Shaping an antibody interface against glycine cleavage system H protein

The target is glycine cleavage system H protein from unclassified Nitrosomonadales: MRTINELKFSQDHVWLAHIDSNKYHLGITDFAQDLLGDIVFVDIKLNVAIPPNSPLGIIESVKTASDIVSPANIKVIGLNPLIEKSPETINDKPYETWICEITLDSDVEIDNLLNYEHYLDLIKE

The starting binder is an antibody Fv: VH: EVQLQQSGAELVRPGALVKLSCKASGFTLTDRAIHWVKQRPEQGLEWIGWIAPRFGKTIYDPRFRGKASITADTSSNTAYLQLSSLTSEDAAVYYCATGPGGRAFLIGYWGQGTTLTVSA VL: DIQMTQSPSSLFASLGGKVTITCKASQDISRFLAWFQHKPGKGPRLLIHYASTLQPGIPSRFSGSGSGRDYSFSISNLEPEDIATYYCLQSHEGRTFGGGTKLEIK

Co-folded model of the target and the binder:
Amino acid sequence: MRTINELKFSQDHVWLAHIDSNKYHLGITDFAQDLLGDIVFVDIKLNVAIPPNSPLGIIESVKTASDIVSPANIKVIGLNPLIEKSPETINDKPYETWICEITLDSDVEIDNLLNYEHYLDLIKE
Amino acid sequence: EVQLQQSGAELVRPGALVKLSCKASGFTLTDRAIHWVKQRPEQGLEWIGWIAPRFGKTIYDPRFRGKASITADTSSNTAYLQLSSLTSEDAAVYYCATGPGGRAFLIGYWGQGTTLTVSA
Amino acid sequence: DIQMTQSPSSLFASLGGKVTITCKASQDISRFLAWFQHKPGKGPRLLIHYASTLQPGIPSRFSGSGSGRDYSFSISNLEPEDIATYYCLQSHEGRTFGGGTKLEIK
Repeated sequence: MRTINELKFSQDHVWLAHIDSNKYHLGITDFAQDLLGDIVFVDIKLNVAIPPNSPLGIIESVKTASDIVSPANIKVIGLNPLIEKSPETINDKPYETWICEITLDSDVEIDNLLNYEHYLDLIKE
Repeated sequence: EVQLQQSGAELVRPGALVKLSCKASGFTLTDRAIHWVKQRPEQGLEWIGWIAPRFGKTIYDPRFRGKASITADTSSNTAYLQLSSLTSEDAAVYYCATGPGGRAFLIGYWGQGTTLTVSA
Repeated sequence: DIQMTQSPSSLFASLGGKVTITCKASQDISRFLAWFQHKPGKGPRLLIHYASTLQPGIPSRFSGSGSGRDYSFSISNLEPEDIATYYCLQSHEGRTFGGGTKLEIK
């Protein structure tokens, strides 16, 4: 079981969890899922390189549609099959329900991301 | 083939209540959002709201809160639009619509429309 | 609520010509904007979504562009079947149609 203190966070409410080698799981934060409301659809760009601050996909709730913004130079290599069947699981368990599996160009890119405590300071404002 | 078959034309009196239906075929209603849209010739298209039947959630445009009620019956694969306290301003063509594969922001498949006439 | 201002309300154009229709949102809608064709007696037809993505089966003479608050829709090489009313729809927060543009061809 991965703890929230092992995650890295972006200013755009995305989290990364290290899996092995250069592979990570990517999801959205509890704060993000709460703002969105009940999630009904996720569409992710597969097998293309995505620079930081660019959309890697779209997430849609009953209330709104929003871009999922990449936190680094990544490539999306797989979508979580659970998301295709049950995207609402993101609302229930946002830190367990990863959206996609990615590769990072370099591990140095995660050094600039926030830990959980710094992320909490970000969303207080 | 995705199809939305709407109920036939309605003629109703002011102050009455009406319930319009939208039967889906070619997909299961729980897999997609169903939108309702009002069309008057001089007013164009107005989005009323949508239902996400899987979650039992319904969202309305503020102009239709208290006027419209959107429901779904998954056993009959049918969505409904109920309009209450009818006035001449409610006389319109009403469309139901849905998107491909659970993409709620894409309203690509439309029913044929139901004409509602409100007579004194 | 997001307001959509669509211009012009009506157009006259010649066969083989080109027309451009615009929609301006009251706030940034992040390209969550679609364009529809509506003919009497039929349900609307989705032409373009996400500002510029053409729906399958729609001819390439239809195009869309824009970002932020400002969006454009164009039809080139106009044909008689293009006589219709055209609407934009924002889907960023809620759903708001533009006022429509009635296209007539002379």

The site combines hydrophobic strand residues of the target (Val40, Phe41, Ile58), a loop from Val62 to Thr64, and acidic side chains including Asp38, Glu60 and Asp67. The heavy chain covers Val40, Phe41 and Val62, while the light chain meets Ile58 and Thr64 through Asp67. Numbering is sequential along each chain. All structures and binding outcomes described here are computed, not measured. Each step mutates the template, meaning the best design so far.

The first step is heavy-chain W50F/A104N. The tryptophan rests against target Val62, and the alanine backbone hydrogen-bonds to target Glu60. The pair is expected to reduce affinity. No reliable bound structure emerges, so the cause is unclear and neither mutation can be blamed alone.

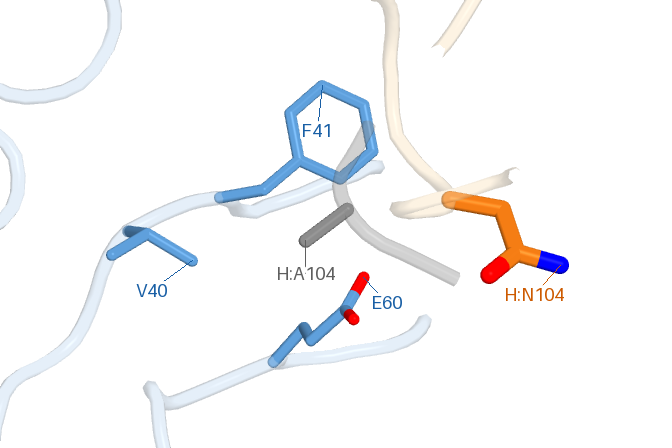
Heavy-chain A104N is overlaid on the template's pose, with the old side chain gray, the new one orange, and target Val40, Phe41 and Glu60 blue. Each close-up shows one of several predicted models, with close polar atoms joined by dashes; the description keeps to bonds found in a majority of the models.

Heavy-chain K57R replaces a lysine that forms a salt bridge with target Asp38. It is predicted to be harmful. The variant cannot be placed with confidence, but retaining the positive charge is apparently not enough.

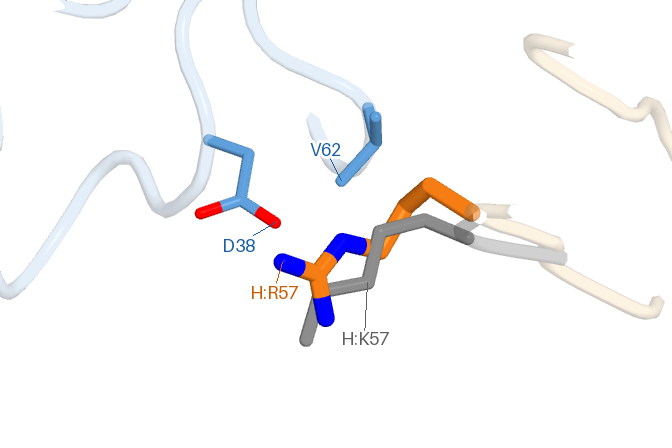
Heavy-chain K57R is overlaid on the template's pose beside target Asp38 and Val62.

Light-chain E93L changes a glutamate that only grazes target Lys63 and Thr64. It is expected to enhance affinity and enters the template. The leucine is equally peripheral, although light-chain Phe32 gains contact with target Asp67. Removing a negative charge may ease repulsion from this acidic surface.

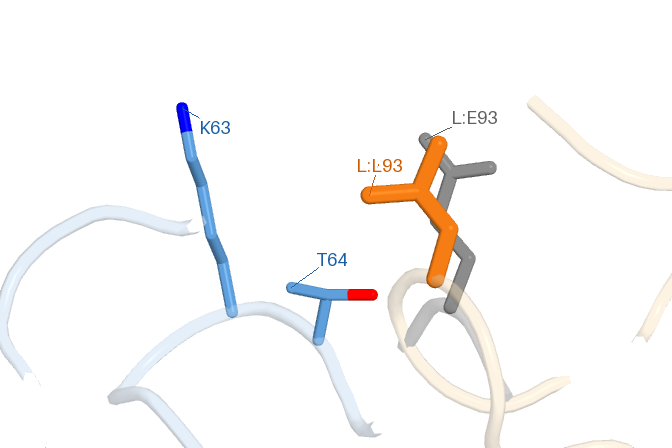
Light-chain E93L is shown with target Lys63 and Thr64.

Heavy-chain W50I/K57Y alters two residues that now both touch target Val62, with the lysine also pairing with Asp38. The result is a large predicted loss. The binding geometry is unresolved, but tyrosine cannot keep the salt bridge, and isoleucine may cover Val62 less well than a ring.

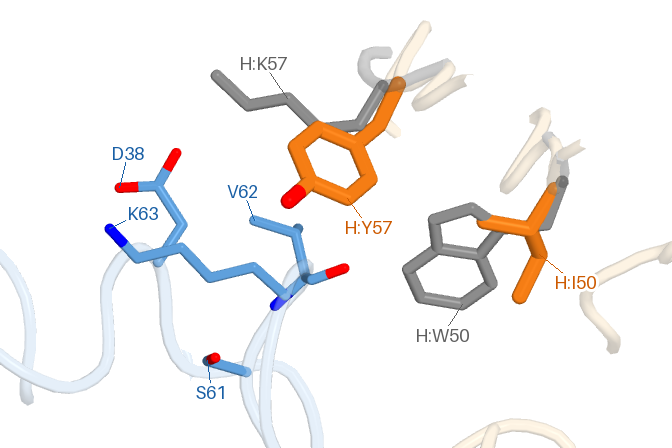
Heavy-chain W50I/K57Y is overlaid on the template's pose near target Asp38 and Val62.

Light-chain F32Y/S91Q changes a phenylalanine lying across target Ile58, Ala65, Ser66 and Asp67, and a serine just within reach of Ala65. This is predicted to diminish binding sharply. There is no dependable complex to inspect, though both mutations add polar bulk where space may be limited.

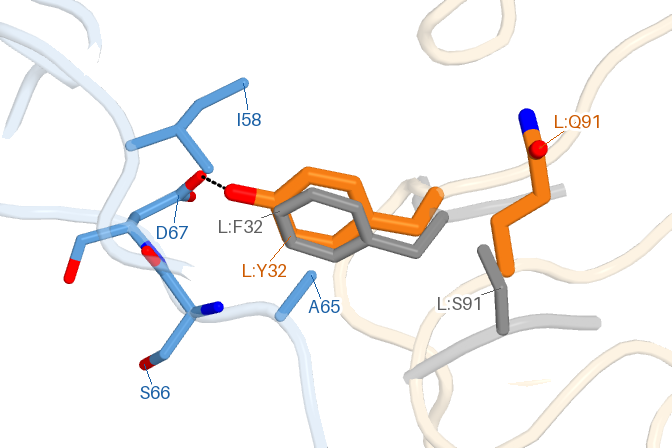
Light-chain F32Y/S91Q appears with target Ile58, Ala65, Ser66 and Asp67.

Light-chain F32L/L93V replaces the same phenylalanine, along with the leucine at the edge of target Lys63 and Thr64. It is expected to hurt considerably, and the bound arrangement is again uncertain. Losing the phenyl ring's flat fit is a plausible cause, although the valine may contribute.

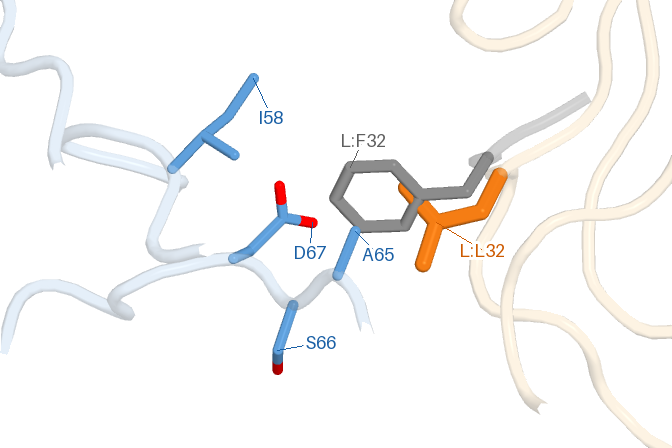
Light-chain F32L is overlaid on the template's pose against target Ile58 and Ala65 through Asp67.

Light-chain H92K exchanges a histidine that hydrogen-bonds to target Thr64 and Ala65, largely through its backbone. The mutation is predicted to boost binding and is carried forward. Lysine preserves these bonds, so the contacts do not explain the gain. Its fuller positive charge may suit the acidic target.

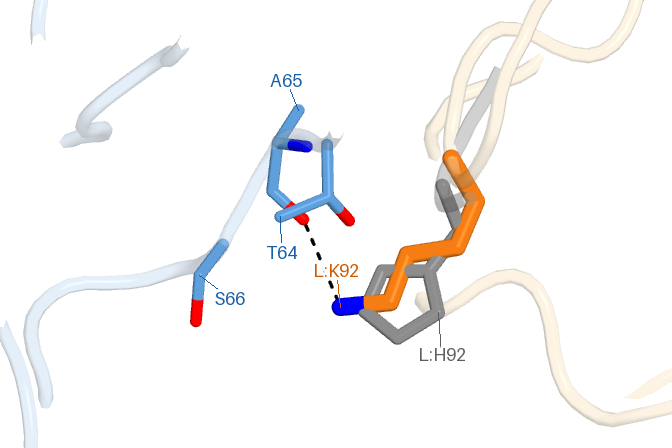
Light-chain H92K is drawn beside target Thr64, Ala65 and Ser66.

Heavy-chain G101R puts arginine in place of a glycine that brushes target Phe41. Affinity is expected to fall. The arginine finds no lasting partner, suggesting that added charge is not useful everywhere, and the loop may need glycine's flexibility.

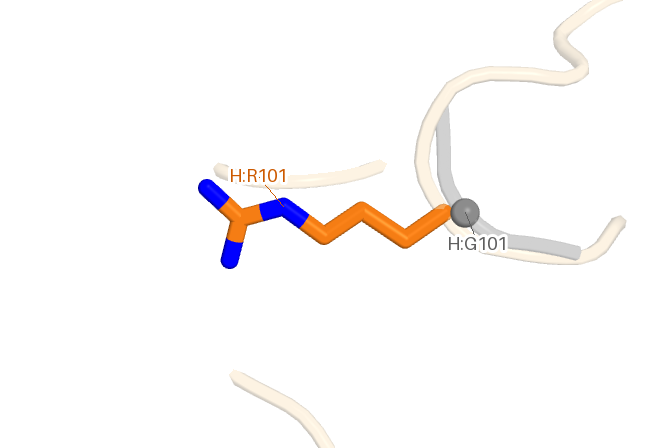
Heavy-chain G101R is shown with no target residue close enough to draw.

Light-chain R95Y removes an arginine that pairs with target Glu60 in the starting design but has no stable target contact in the current template. It is predicted to be very harmful. No trustworthy complex results, and the template's contacts offer no explanation. The arginine may offset nearby negative charge or support the antibody's loops.

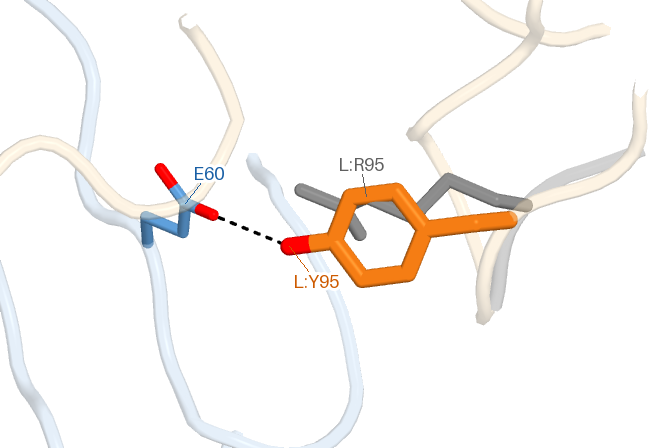
Light-chain R95Y appears with target Glu60.

Heavy-chain F55M replaces a ring that sits against target Val40 and Glu88. This is a predicted gain, and the template adopts it. Methionine makes no persistent contact itself, but heavy-chain Pro53 now meets Val40. Heavy-chain Arg54 moves its hydrogen bond from the backbone of target Lys85 to that of Val40 and touches Pro87, while heavy-chain Lys57 leaves target Val62. The more flexible side chain probably lets the loop settle differently.

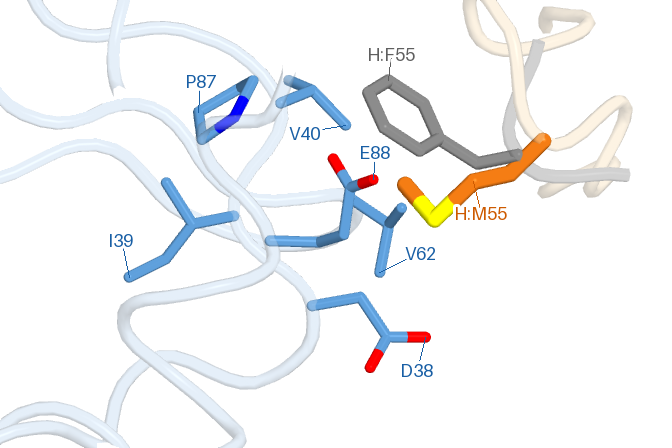
Heavy-chain F55M is shown among target Asp38, Val40, Val62, Pro87 and Glu88.

Heavy-chain A104P changes the alanine whose backbone bonds to target Glu60. It is predicted to be harmless but no better, so the template stands. Proline, lacking an amide hydrogen, gives up that bond and leans on target Phe41. Contacts with target Val40 pass from heavy-chain Pro53 and Arg54 to heavy-chain Met55 and Phe105, and these exchanges seem to cancel.

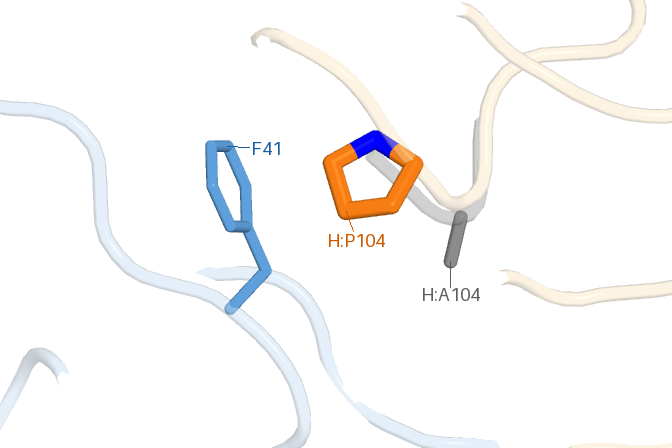
Heavy-chain A104P is drawn with target Phe41, the earlier binder overlaid on the new pose.

Heavy-chain A52L enlarges an alanine that scarcely reaches target Val40 and Val62. Predicted binding is essentially unchanged, and the mutation is not adopted at this step. The leucine and heavy-chain Met55 both engage Val40, but losses elsewhere may offset this, including a backbone bond between light-chain Gly94 and target Lys63.

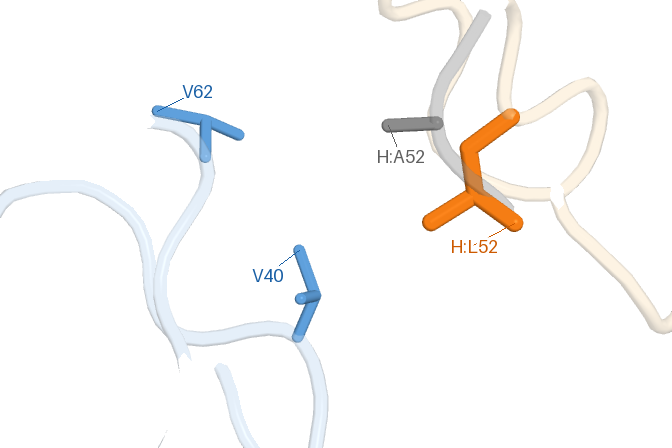
Heavy-chain A52L appears beside target Val40 and Val62.

Heavy-chain A104P/F105L alters neighbors whose backbones both bond to target Glu60, with the phenylalanine also lying against Glu60, Thr64 and Ala65. The pair is expected to help and joins the template. Proline covers target Phe41, and leucine contacts Val40, Phe41 and Glu60. Both hydrogen bonds disappear, as does the salt bridge from heavy-chain Arg103 to target Asp43. Since proline alone is neutral, leucine appears to make the difference, at least alongside it, perhaps by fitting the hydrophobic patch better.

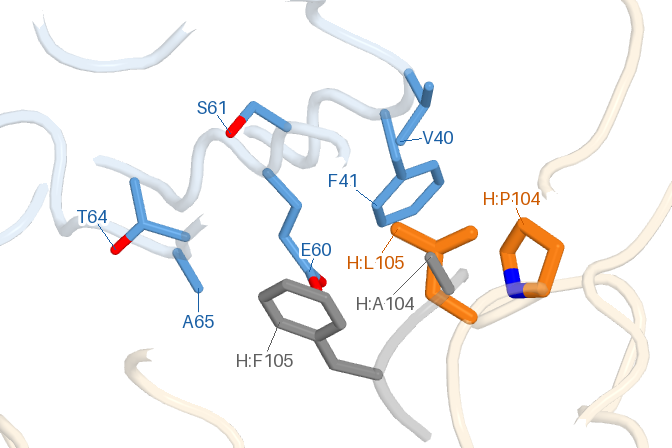
Heavy-chain A104P/F105L is shown with target Val40, Phe41, Glu60, Thr64 and Ala65.

Heavy-chain W50Y/A52L replaces the tryptophan on target Val62 and the alanine close to Val40. It is predicted to be helpful, and both mutations are kept. Tyrosine hydrogen-bonds to the Val62 backbone, while the leucine and heavy-chain Met55 and Pro104 close around Val40. Heavy-chain Leu105 releases target Phe41 and Glu60. Tyrosine offers a hydroxyl absent from the phenylalanine and isoleucine tried earlier, and being smaller than tryptophan it may make room for leucine. A52L alone is neutral on an earlier template, so the credit cannot be cleanly divided.

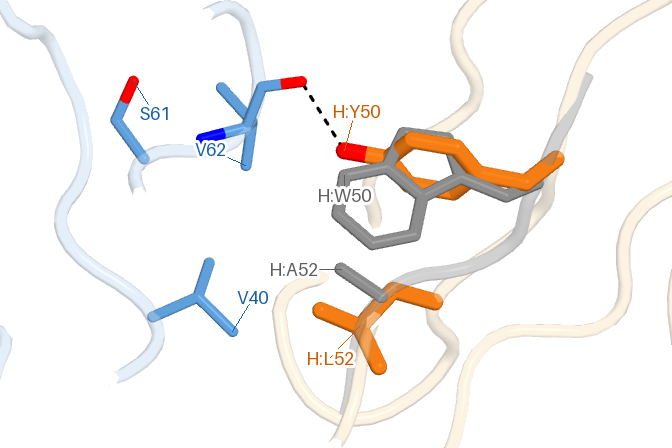
Heavy-chain W50Y/A52L is drawn with target Val40, Ser61 and Val62.

Light-chain F32T/Y50R changes two rings on target Ile58. The phenylalanine also covers Ala65 and Ser66, and the tyrosine hydrogen-bonds to Asp67. The pair is expected to reduce affinity greatly. Arginine keeps the Ile58 contact and forms a salt bridge with target Asp43, but threonine hardly reaches the surface. The Asp67 bond is lost, along with one from light-chain Lys92 to target Ser66. A new charge pair apparently cannot repay the lost packing and hydrogen bonds.

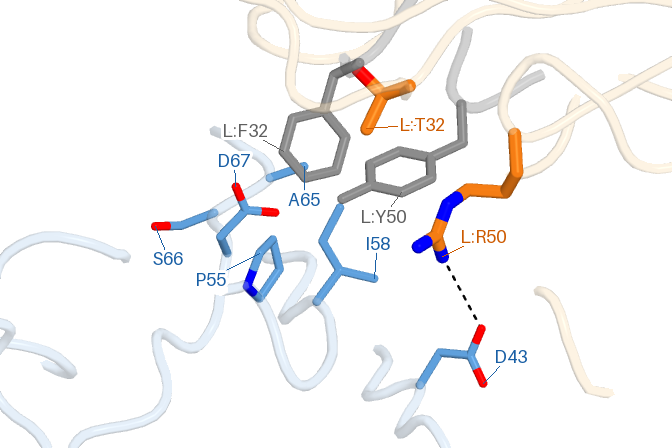
Light-chain F32T/Y50R appears with target Asp43, Ile58, Ala65, Ser66 and Asp67.

Heavy-chain L52V with light-chain Y50W shortens the leucine on target Val40 and enlarges the tyrosine on target Ile58 and Asp67. Together they are predicted to diminish binding. Valine no longer holds Val40, and tryptophan only skims Ile58 without bonding to Asp67. Either loss could account for the outcome.

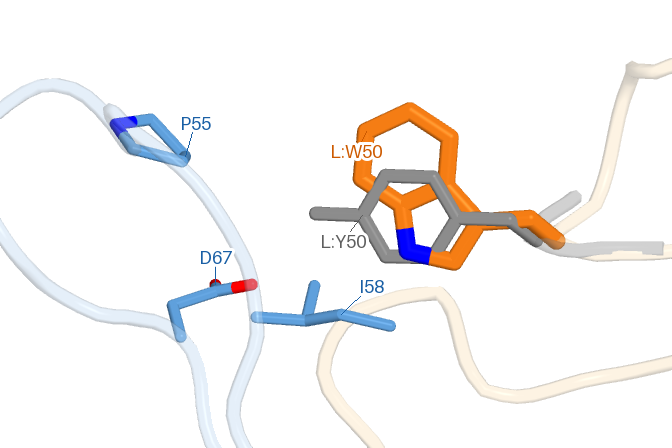
Light-chain Y50W is shown beside target Pro55, Ile58 and Asp67.

The best design overall carries heavy-chain W50Y/A52L/F55M/A104P/F105L and light-chain H92K/E93L. Its interface is modelled with confidence, and it is predicted to bind far better than the starting antibody: VH: EVQLQQSGAELVRPGALVKLSCKASGFTLTDRAIHWVKQRPEQGLEWIGYILPRMGKTIYDPRFRGKASITADTSSNTAYLQLSSLTSEDAAVYYCATGPGGRPLLIGYWGQGTTLTVSA VL: DIQMTQSPSSLFASLGGKVTITCKASQDISRFLAWFQHKPGKGPRLLIHYASTLQPGIPSRFSGSGSGRDYSFSISNLEPEDIATYYCLQSKLGRTFGGGTKLEIK

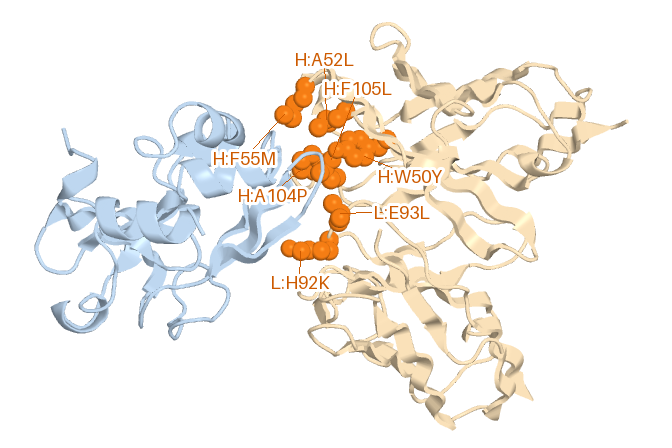
The final complex shows the target in pale blue and the binder in pale orange, with side chains that differ from the start as orange spheres.

Against this target, the predictions favor nonaromatic hydrophobic side chains around Val40 and Phe41, supplied by heavy-chain Leu52, Met55, Pro104 and Leu105. They favor hydrogen bonds to the target backbone at Val62 and Ala65, from heavy-chain Tyr50 and light-chain Lys92 respectively, and heavy-chain Lys57 opposite target Asp38. Target Ile58 is best served, among the variants tried, by light-chain Phe32 and Tyr50, the latter also bonding to target Asp67.

The predictions also favor removing the acid at light-chain 93 while keeping light-chain Arg95 and heavy-chain Gly101, despite their sparse contacts. They argue against replacing heavy-chain Lys57, adding arginine merely for its charge, or resizing the two light-chain rings, although those rings are changed only in double mutants.